# An antibody Fv against a Bacteroidota response regulator

The starting design was an antibody Fv set against a largely helical surface of a response regulator transcription factor from Bacteroidota. All structures and binding changes described here came from computational prediction, with no laboratory measurement.

Target sequence, possibly one domain of the protein: MKELYDGGSPMSANIARKLVNLVRDTGKETAFMDVLSNREKEILQLLAKGLLYKEIANQLQITTGTVRVHIHKIYEKLHVQNRTEAINKAFGK

Starting Fv: VH: QVQLVQSGSELKKPGASVRISCKASGYTFTDYIINWVRQAPGQGLEWMGWIYPANGETTYAQAFTGRFVFSLDTSVNTAYLQINSLEAGDTAVYYCARIDEDIEEGFAYWGQGTLVTVSS VL: QSALTQPPSASGSPGQSVTISCTGTSSDVGGNNDVSWYQQHPGSAPKLIIYEDSKRPSGVPDRFSGSKSGNTASLTVSGLQAEDEADYYCSSDLGGIKYVFGGGTKLTVL

This is the structural model for those sequences.
Amino acid sequence: MKELYDGGSPMSANIARKLVNLVRDTGKETAFMDVLSNREKEILQLLAKGLLYKEIANQLQITTGTVRVHIHKIYEKLHVQNRTEAINKAFGK
Amino acid sequence: QVQLVQSGSELKKPGASVRISCKASGYTFTDYIINWVRQAPGQGLEWMGWIYPANGETTYAQAFTGRFVFSLDTSVNTAYLQINSLEAGDTAVYYCARIDEDIEEGFAYWGQGTLVTVSS
Amino acid sequence: QSALTQPPSASGSPGQSVTISCTGTSSDVGGNNDVSWYQQHPGSAPKLIIYEDSKRPSGVPDRFSGSKSGNTASLTVSGLQAEDEADYYCSSDLGGIKYVFGGGTKLTVL
């Protein structure tokens, strides 16, 4: 299957295919979650609950610097610019 | 008492290189991202990017991808900014900065700044 | 990244209030991103005076206040004092841990 990059869209064809399958199976989480590591998923789920970076760090027993680096990677992998876009893309609102 | 202490001012010729240091104290160096900020004379602040001491990861703002290199020496709690192939337009004060643990997006701690002057 | 737009100067008399604007886009100031404000006296590093749009760090007087509406953030300095004469910069994050600054405003106390 040919992988396509859309110049204004961050979604590849492989990611889009996984998204369709996961939406049918899970209901809440989109296939965009599949491009994230397990730690990145945990962080994004806690962001969606409204936790501060410090609270996420304490709950996961990591530093706030590590949380911020994971958030940077989450946003790069999802091709989003902010928390609201990341949550909408990962969870469908 | 978080402190960021930077190296002294530098006078350089175009085409030379410079390395600015930022020595951290009062906290665990590897726990926090170090940001770099430039201020050209009479101009505003520009965010240059950051380095994460725990693993050496970097991000550069688009204008600073190339001649600007962030690095670390964790044995002495120090971050470095190297500027290669200096140009007159690189004349500026360069700051290192860090967030506070309780402040998510604001730089609460700043180095005193390092003036780099590039003059022929 | 484009700088946020601030007026180049502002002024007021002692005891008055001055508001400094900081206008960005839906990708930064208007994008559910946090705005910070910094005060810088000549020869000194910037000092954080507002974070998360409207919060003050410990030790910053409550006559400094911040607000945000749409793509515009505002810093209001009330009860102006001579020591408030400085340069003021806004900043916004750009999708997390990336940042952009405004061009700066020189505040003069008359």

Numbering is sequential along each chain. Antibody residues are marked VH or VL, and all others belong to the target.

VH covered the target helix bearing Arg68 and His72. VH Tyr52 hydrogen-bonded to Thr63 and Thr66, VH Trp50 lay against Val69 and His72, and VH Ile33, VH Ile99 and VL Ile97 gathered around Arg68. Acidic VH residues paired with Lys54, Arg68, Lys73 and Arg83, while the VL loops reached Glu76, Gln81, Asn82 and Thr84.

## 1. VH Glu104→Pro and VL Ile97→Thr

This pair was disfavored by the calculation, so the starting design remained the running best. VH Glu104 had packed against Leu52 and Tyr53, formed a salt bridge with Arg83, and hydrogen-bonded to the Tyr53 backbone and, through its own backbone, to Arg68. VL Ile97 had rested on Arg68 and His72. The variant could not be placed reliably. Proline lacks both charge and a backbone NH, making it a plausible cause, although threonine may have contributed.

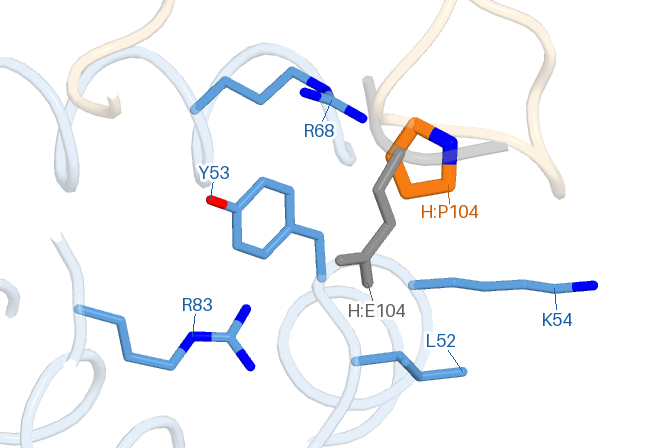
VH Glu104→Pro overlaid on the earlier pose near target Tyr53, Arg68 and Arg83, with the old side chain gray, the new one orange and target residues blue. In every panel, a dashed line is a polar contact in that particular model; some don't hold up in repeat predictions, and the text doesn't count them.

## 2. VH Tyr52→Arg and VL Ile97→Glu

The calculation disfavored these mutations, and no dependable pose emerged. VH Tyr52 had combined hydrogen bonding with packing on Gly65, Thr66 and Val69. Arginine would replace its flat ring with a flexible cation near Arg68, while glutamate would bring charge where VL Ile97 had offered nonpolar packing. Either could have been responsible.

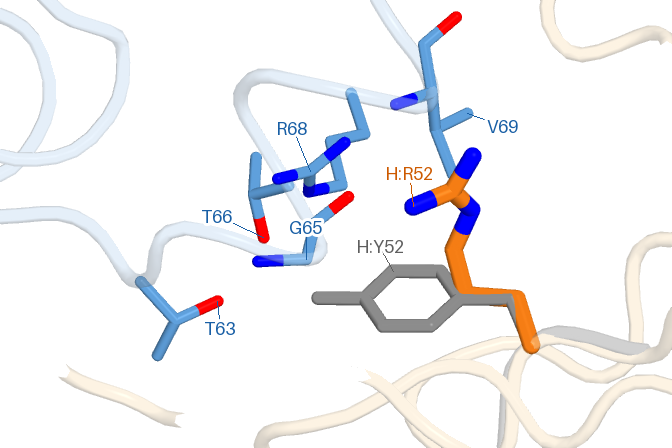
VH Tyr52→Arg overlaid on the earlier pose beside target Thr63, Thr66, Arg68 and Val69.

## 3. VL Gly95→Arg

Arginine here was disfavored by the calculation. VL Gly95 had made a backbone-to-backbone hydrogen bond with Gln81, whereas the variant found no convincing placement. Such a close approach may depend on glycine's small size or its conformational freedom.

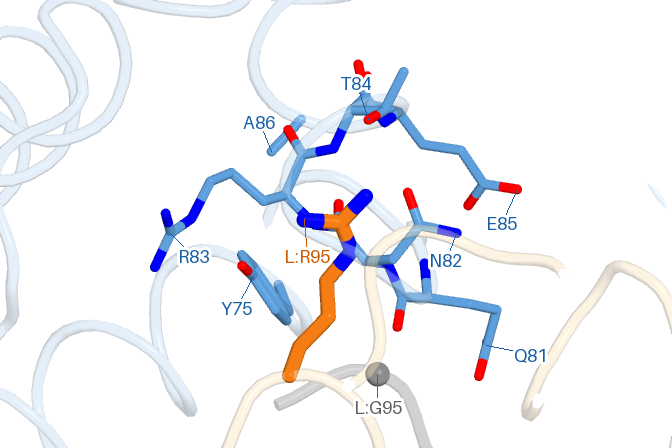
VL Gly95→Arg overlaid on the earlier pose near target Tyr75, Gln81 and Arg83.

## 4. VH Tyr52→His

This single mutation was disfavored, and left the binding mode uncertain. Histidine is aromatic and polar, but shorter than tyrosine. It probably could not reach the hydrogen-bonding groups of Thr63 and Thr66 while also covering Gly65 and Val69.

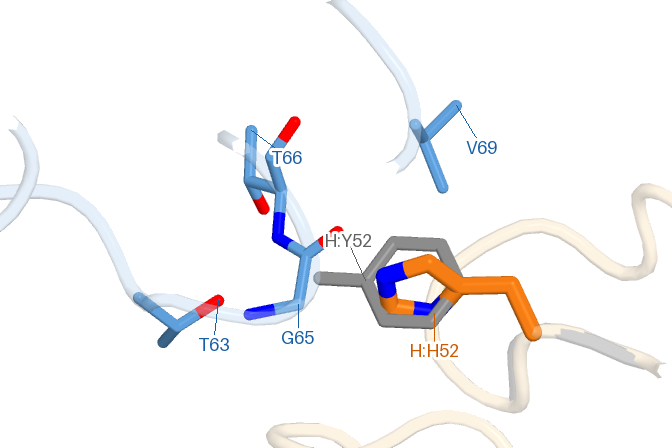
VH Tyr52→His overlaid on the earlier pose with target Thr63, Gly65, Thr66 and Val69.

## 5. VH Asp102→Tyr and VL Gly96→Trp

The calculation disfavored this combination and gave it no trustworthy pose. Tyrosine removed the charge with which VH Asp102 had paired with Lys54. VL Gly96 had only grazed Tyr75 and Gln81, and tryptophan may have been too bulky there. The two effects could not be separated.

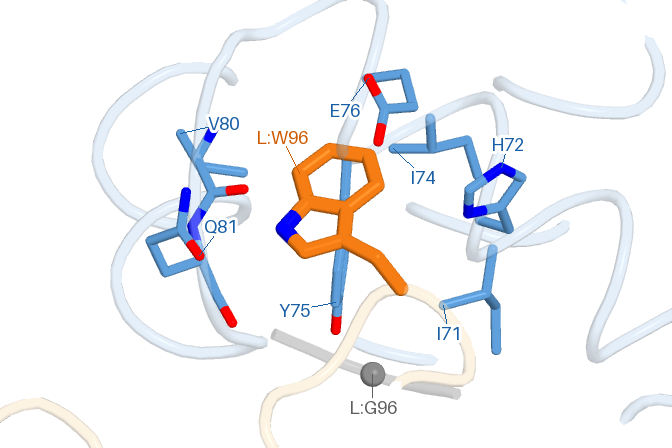
VL Gly96→Trp overlaid on the earlier pose near target His72, Tyr75 and Gln81.

## 6. VH Ile99→His

Histidine was strongly favored by the calculation and was carried forward. Isoleucine had simply packed against Arg68; histidine kept that packing and added a hydrogen bond. A neutral imidazole can accept a hydrogen bond from a guanidinium group, which likely explains the fit. Elsewhere, VL Ile97 gained contact with Tyr75, and the salt bridge from VH Glu105 to Arg68 disappeared.

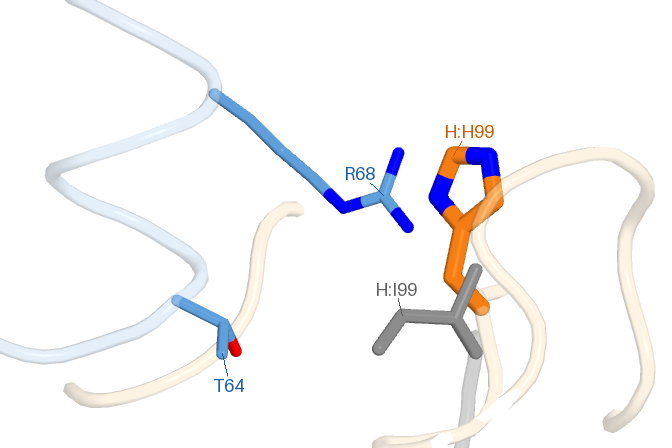
VH Ile99→His with target Thr64 and Arg68.

## 7. VH Thr59→Tyr and VL Val29→Gly

Favored by the calculation, this variant became the running best. VH Thr59 had packed against His72 and hydrogen-bonded to it, whereas tyrosine merely brushed Glu76. VL position 29 made no consistent target contact with either residue. VH Asp102 gained packing on Lys54, but VL Asn32 lost its hydrogen bond to Thr84. These contacts did not explain the improvement.

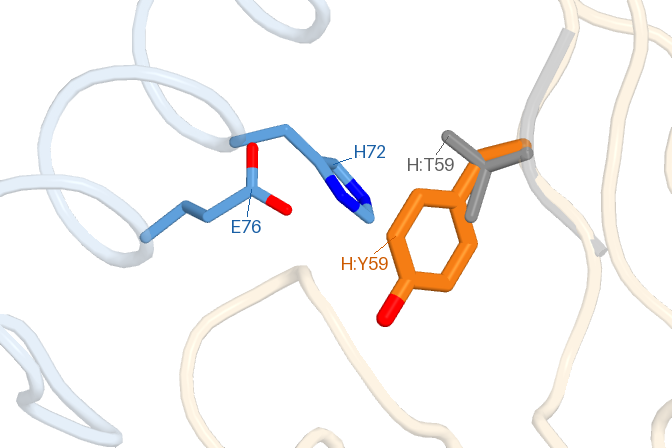
VH Thr59→Tyr with target His72 and Glu76.

## 8. VL Ile97→Gln

The calculation strongly disfavored this mutation. In the running best, VL Ile97 touched His72 and Glu76 only lightly, yet with glutamine the complex could not be modelled with confidence. Such slight contacts offered little explanation for so large a setback.

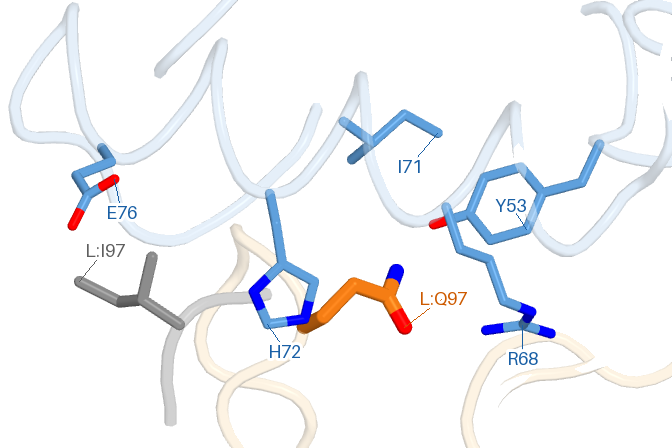
VL Ile97→Gln overlaid on the earlier pose near target Arg68, His72 and Glu76.

## 9. VH Tyr59→Asp and VL Gly95→Pro

This pair was heavily disfavored, with no reliable pose. Aspartate would put a negative charge where VH Tyr59 had approached Glu76. Proline would stiffen the backbone with which VL Gly95 had hydrogen-bonded to Gln81. Both were plausible liabilities.

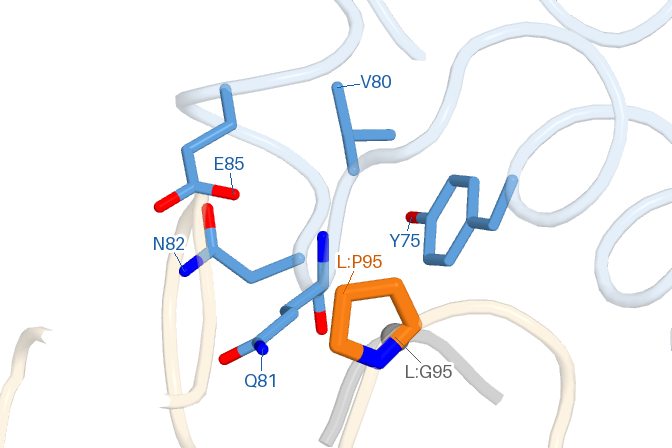
VL Gly95→Pro overlaid on the earlier pose near target Tyr75, Gln81 and Asn82.

## 10. VH Ile33→Leu and VH Glu101→Asp

The calculation favored these conservative mutations, and both were kept. VH Leu33 retained isoleucine's packing on Arg68 but not on Val69. VH Glu101 had hydrogen-bonded to Thr64, whereas the shorter aspartate only skimmed Thr64 and Lys54.

Elsewhere, the backbones of VL Gly95 and VL Gly96 gained hydrogen bonds to Tyr53 and Arg68, respectively. VH Ile103 lost its backbone bond to Arg68, and VH Asp102 its packing on Lys54. The benefit may have come from this resettling of the loops, and neither mutation could be credited alone.

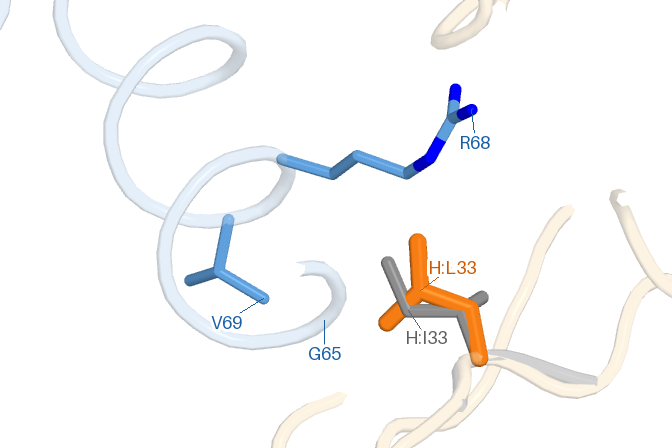
VH Ile33→Leu with target Gly65, Arg68 and Val69.

## 11. VL Leu94→Ile and VL Gly95→Glu

This variant was disfavored by the calculation. VL Ile94 packed on Gln81 as leucine had. In place of glycine's backbone bond to Tyr53, VL Glu95 packed against Tyr75 and Arg83, forming both a salt bridge with Arg83 and a hydrogen bond to its backbone. VL Gly96, however, lost its bond to Arg68. The attractive new contacts may not have repaid a disturbance of the loop.

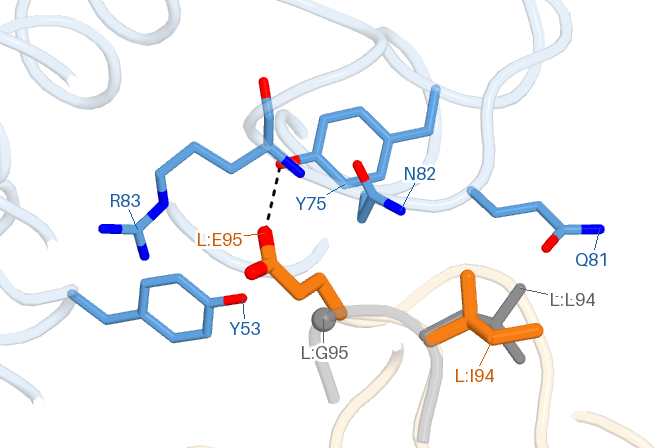
VL Gly95→Glu and VL Leu94→Ile near target Tyr53, Tyr75, Gln81 and Arg83, with the old binder overlaid on the new pose.

## 12. VH Trp50→Leu

Leucine was strongly disfavored. Tryptophan had covered Val69 and His72, while leucine made no lasting contact, suggesting that the broad indole ring was needed to span this part of the helix. VH Leu33 picked up Gly65, and VL Gly95 switched its backbone bond from Tyr53 to Gln81. Packing was also lost between VL Leu94 and Gln81, and between VL Ile97 and Tyr75.

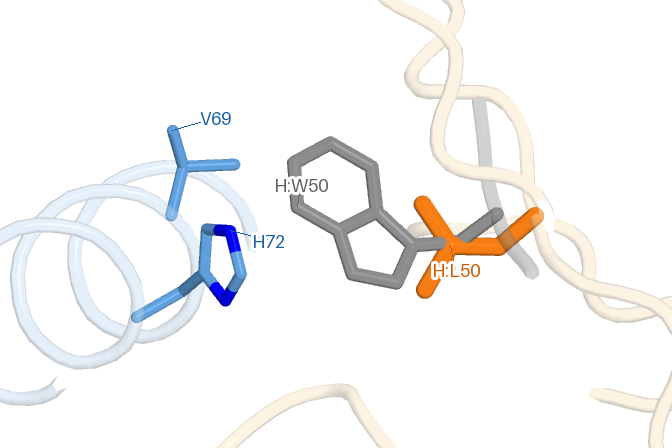
VH Trp50→Leu with target Val69 and His72.

## 13. VH Tyr59→Thr and VH His99→Met

The calculation disfavored this pair. VH Tyr59 had by now settled against His72; threonine also packed there and restored the original hydrogen bond. VH Met99 packed on Arg68 but lost histidine's hydrogen bond. VH Ile103 regained its backbone bond to Arg68, VL Gly96 switched from Arg68 to His72, and VL Gly95 released Tyr53. Given variant 6, losing histidine was a likely cost, though it was not isolated here.

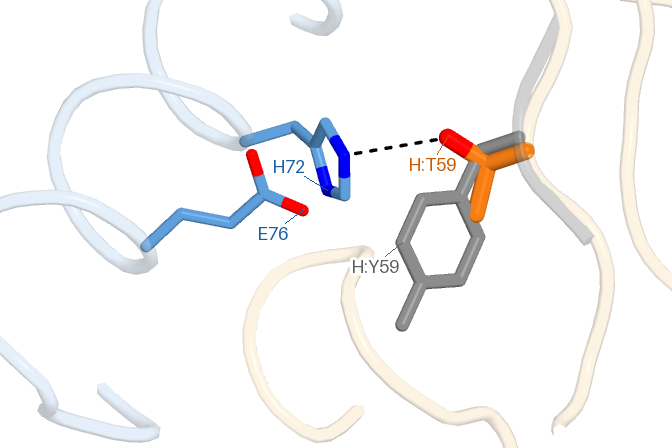
VH Tyr59→Thr with target His72 and Glu76.

## 14. VL Ile97→Gln

This time glutamine was favored by the calculation, and it joined the running best. Isoleucine had been packing on Arg68, Ile71, His72 and Tyr75. Glutamine kept only the Arg68 contact but added a hydrogen bond there, as suits an amide beside a guanidinium. VH Asp102 packed on Lys54 again, VH Ile103 recovered its bond to Arg68, and VL Asn32 packed on Thr84. VL Leu94 left Gln81, while VL Gly95 and VL Gly96 gave up their bonds to Tyr53 and Arg68.

The background differed from that of variant 8 only by VH Leu33 and VH Asp101, which may have reshaped the surroundings of Arg68 to accommodate glutamine.

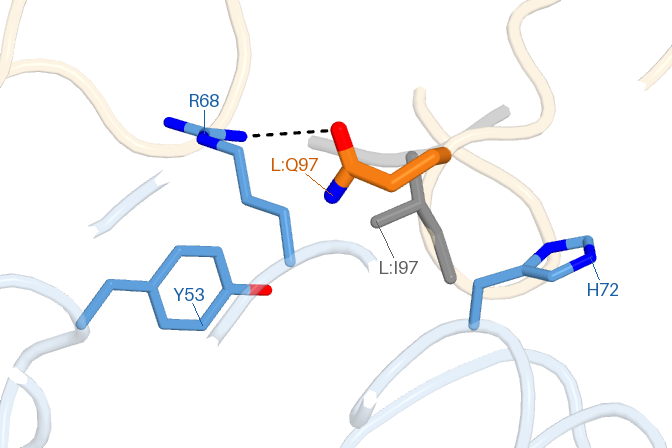
VL Ile97→Gln near target Tyr53, Arg68 and His72, with the old binder overlaid on the new pose.

## 15. VL Gly31→Pro and VL Gly95→Leu

These mutations were disfavored by the calculation. VL position 31 had no stable target contact before or after. The pose shifted, and VL Leu95 packed on Lys18 and Tyr75 in place of glycine's backbone bond to Gln81. The salt bridge from VH Glu104 to Arg83 was lost, as were the contacts of VL Asn32 with Thr84 and VL Asn33 with the Gln81 backbone. Leucine's bulk may have displaced the Fv, although proline could also have altered its own loop.

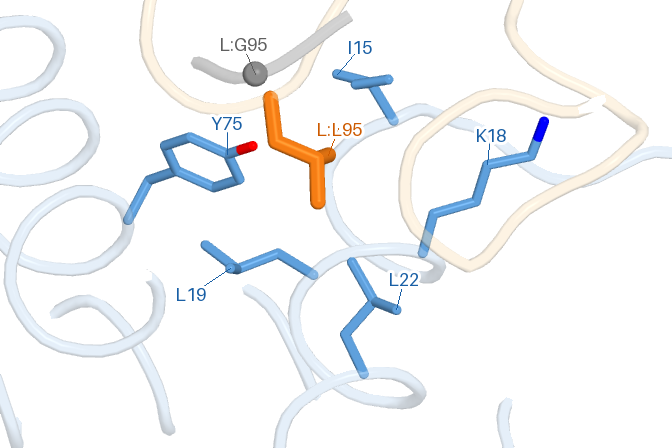
VL Gly95→Leu near target Lys18, Leu22 and Tyr75, with the old binder overlaid on the new pose.

## The best design

Variant 14 was the best overall, with a confidently modelled interface, and the calculation strongly favored it over the start. It carried VH Ile33→Leu, Thr59→Tyr, Ile99→His and Glu101→Asp, together with VL Val29→Gly and Ile97→Gln.

Final Fv: VH: QVQLVQSGSELKKPGASVRISCKASGYTFTDYLINWVRQAPGQGLEWMGWIYPANGETYYAQAFTGRFVFSLDTSVNTAYLQINSLEAGDTAVYYCARHDDDIEEGFAYWGQGTLVTVSS VL: QSALTQPPSASGSPGQSVTISCTGTSSDGGGNNDVSWYQQHPGSAPKLIIYEDSKRPSGVPDRFSGSKSGNTASLTVSGLQAEDEADYYCSSDLGGQKYVFGGGTKLTVL

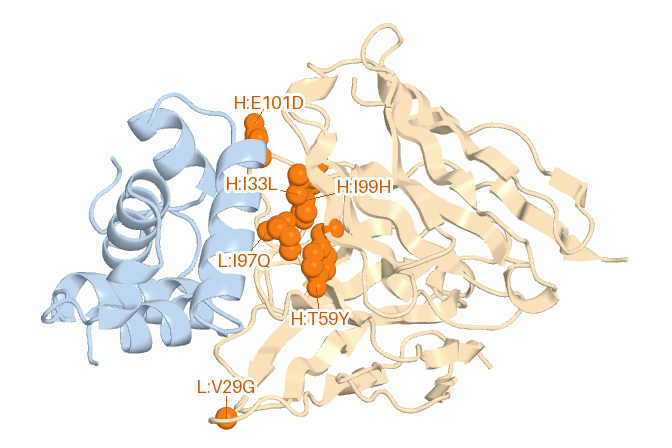
The final complex, with the target pale blue, the binder pale orange and side chains that differ from the start as orange spheres.

## What the target asks of a binder

Around target Arg68, the predictions favored side chains that both pack and hydrogen-bond: histidine at VH 99 and, once VH Leu33 and VH Asp101 were present, glutamine at VL 97. Along the same helix they favored large aromatics, with VH Trp50 over Val69 and His72, and VH Tyr52 against Thr63, Thr66 and Val69. VH Tyr59 also lay on His72, though its contribution was never isolated.

The favored design kept complementary charges around this core, pairing VH Glu57 with Lys73, VH Asp102 with Lys54, VH Glu104 with Arg83, VL Asp34 with Arg17 and VL Lys98 with Glu76. None of these pairs was tested alone.

The predictions argued against shrinking VH Trp50 or VH Tyr52, and against giving VL 95 a side chain. Every variant that replaced this glycine was disfavored, even when it made new contacts, which suggests that the surface near Gln81 is best met by a small, flexible stretch of backbone.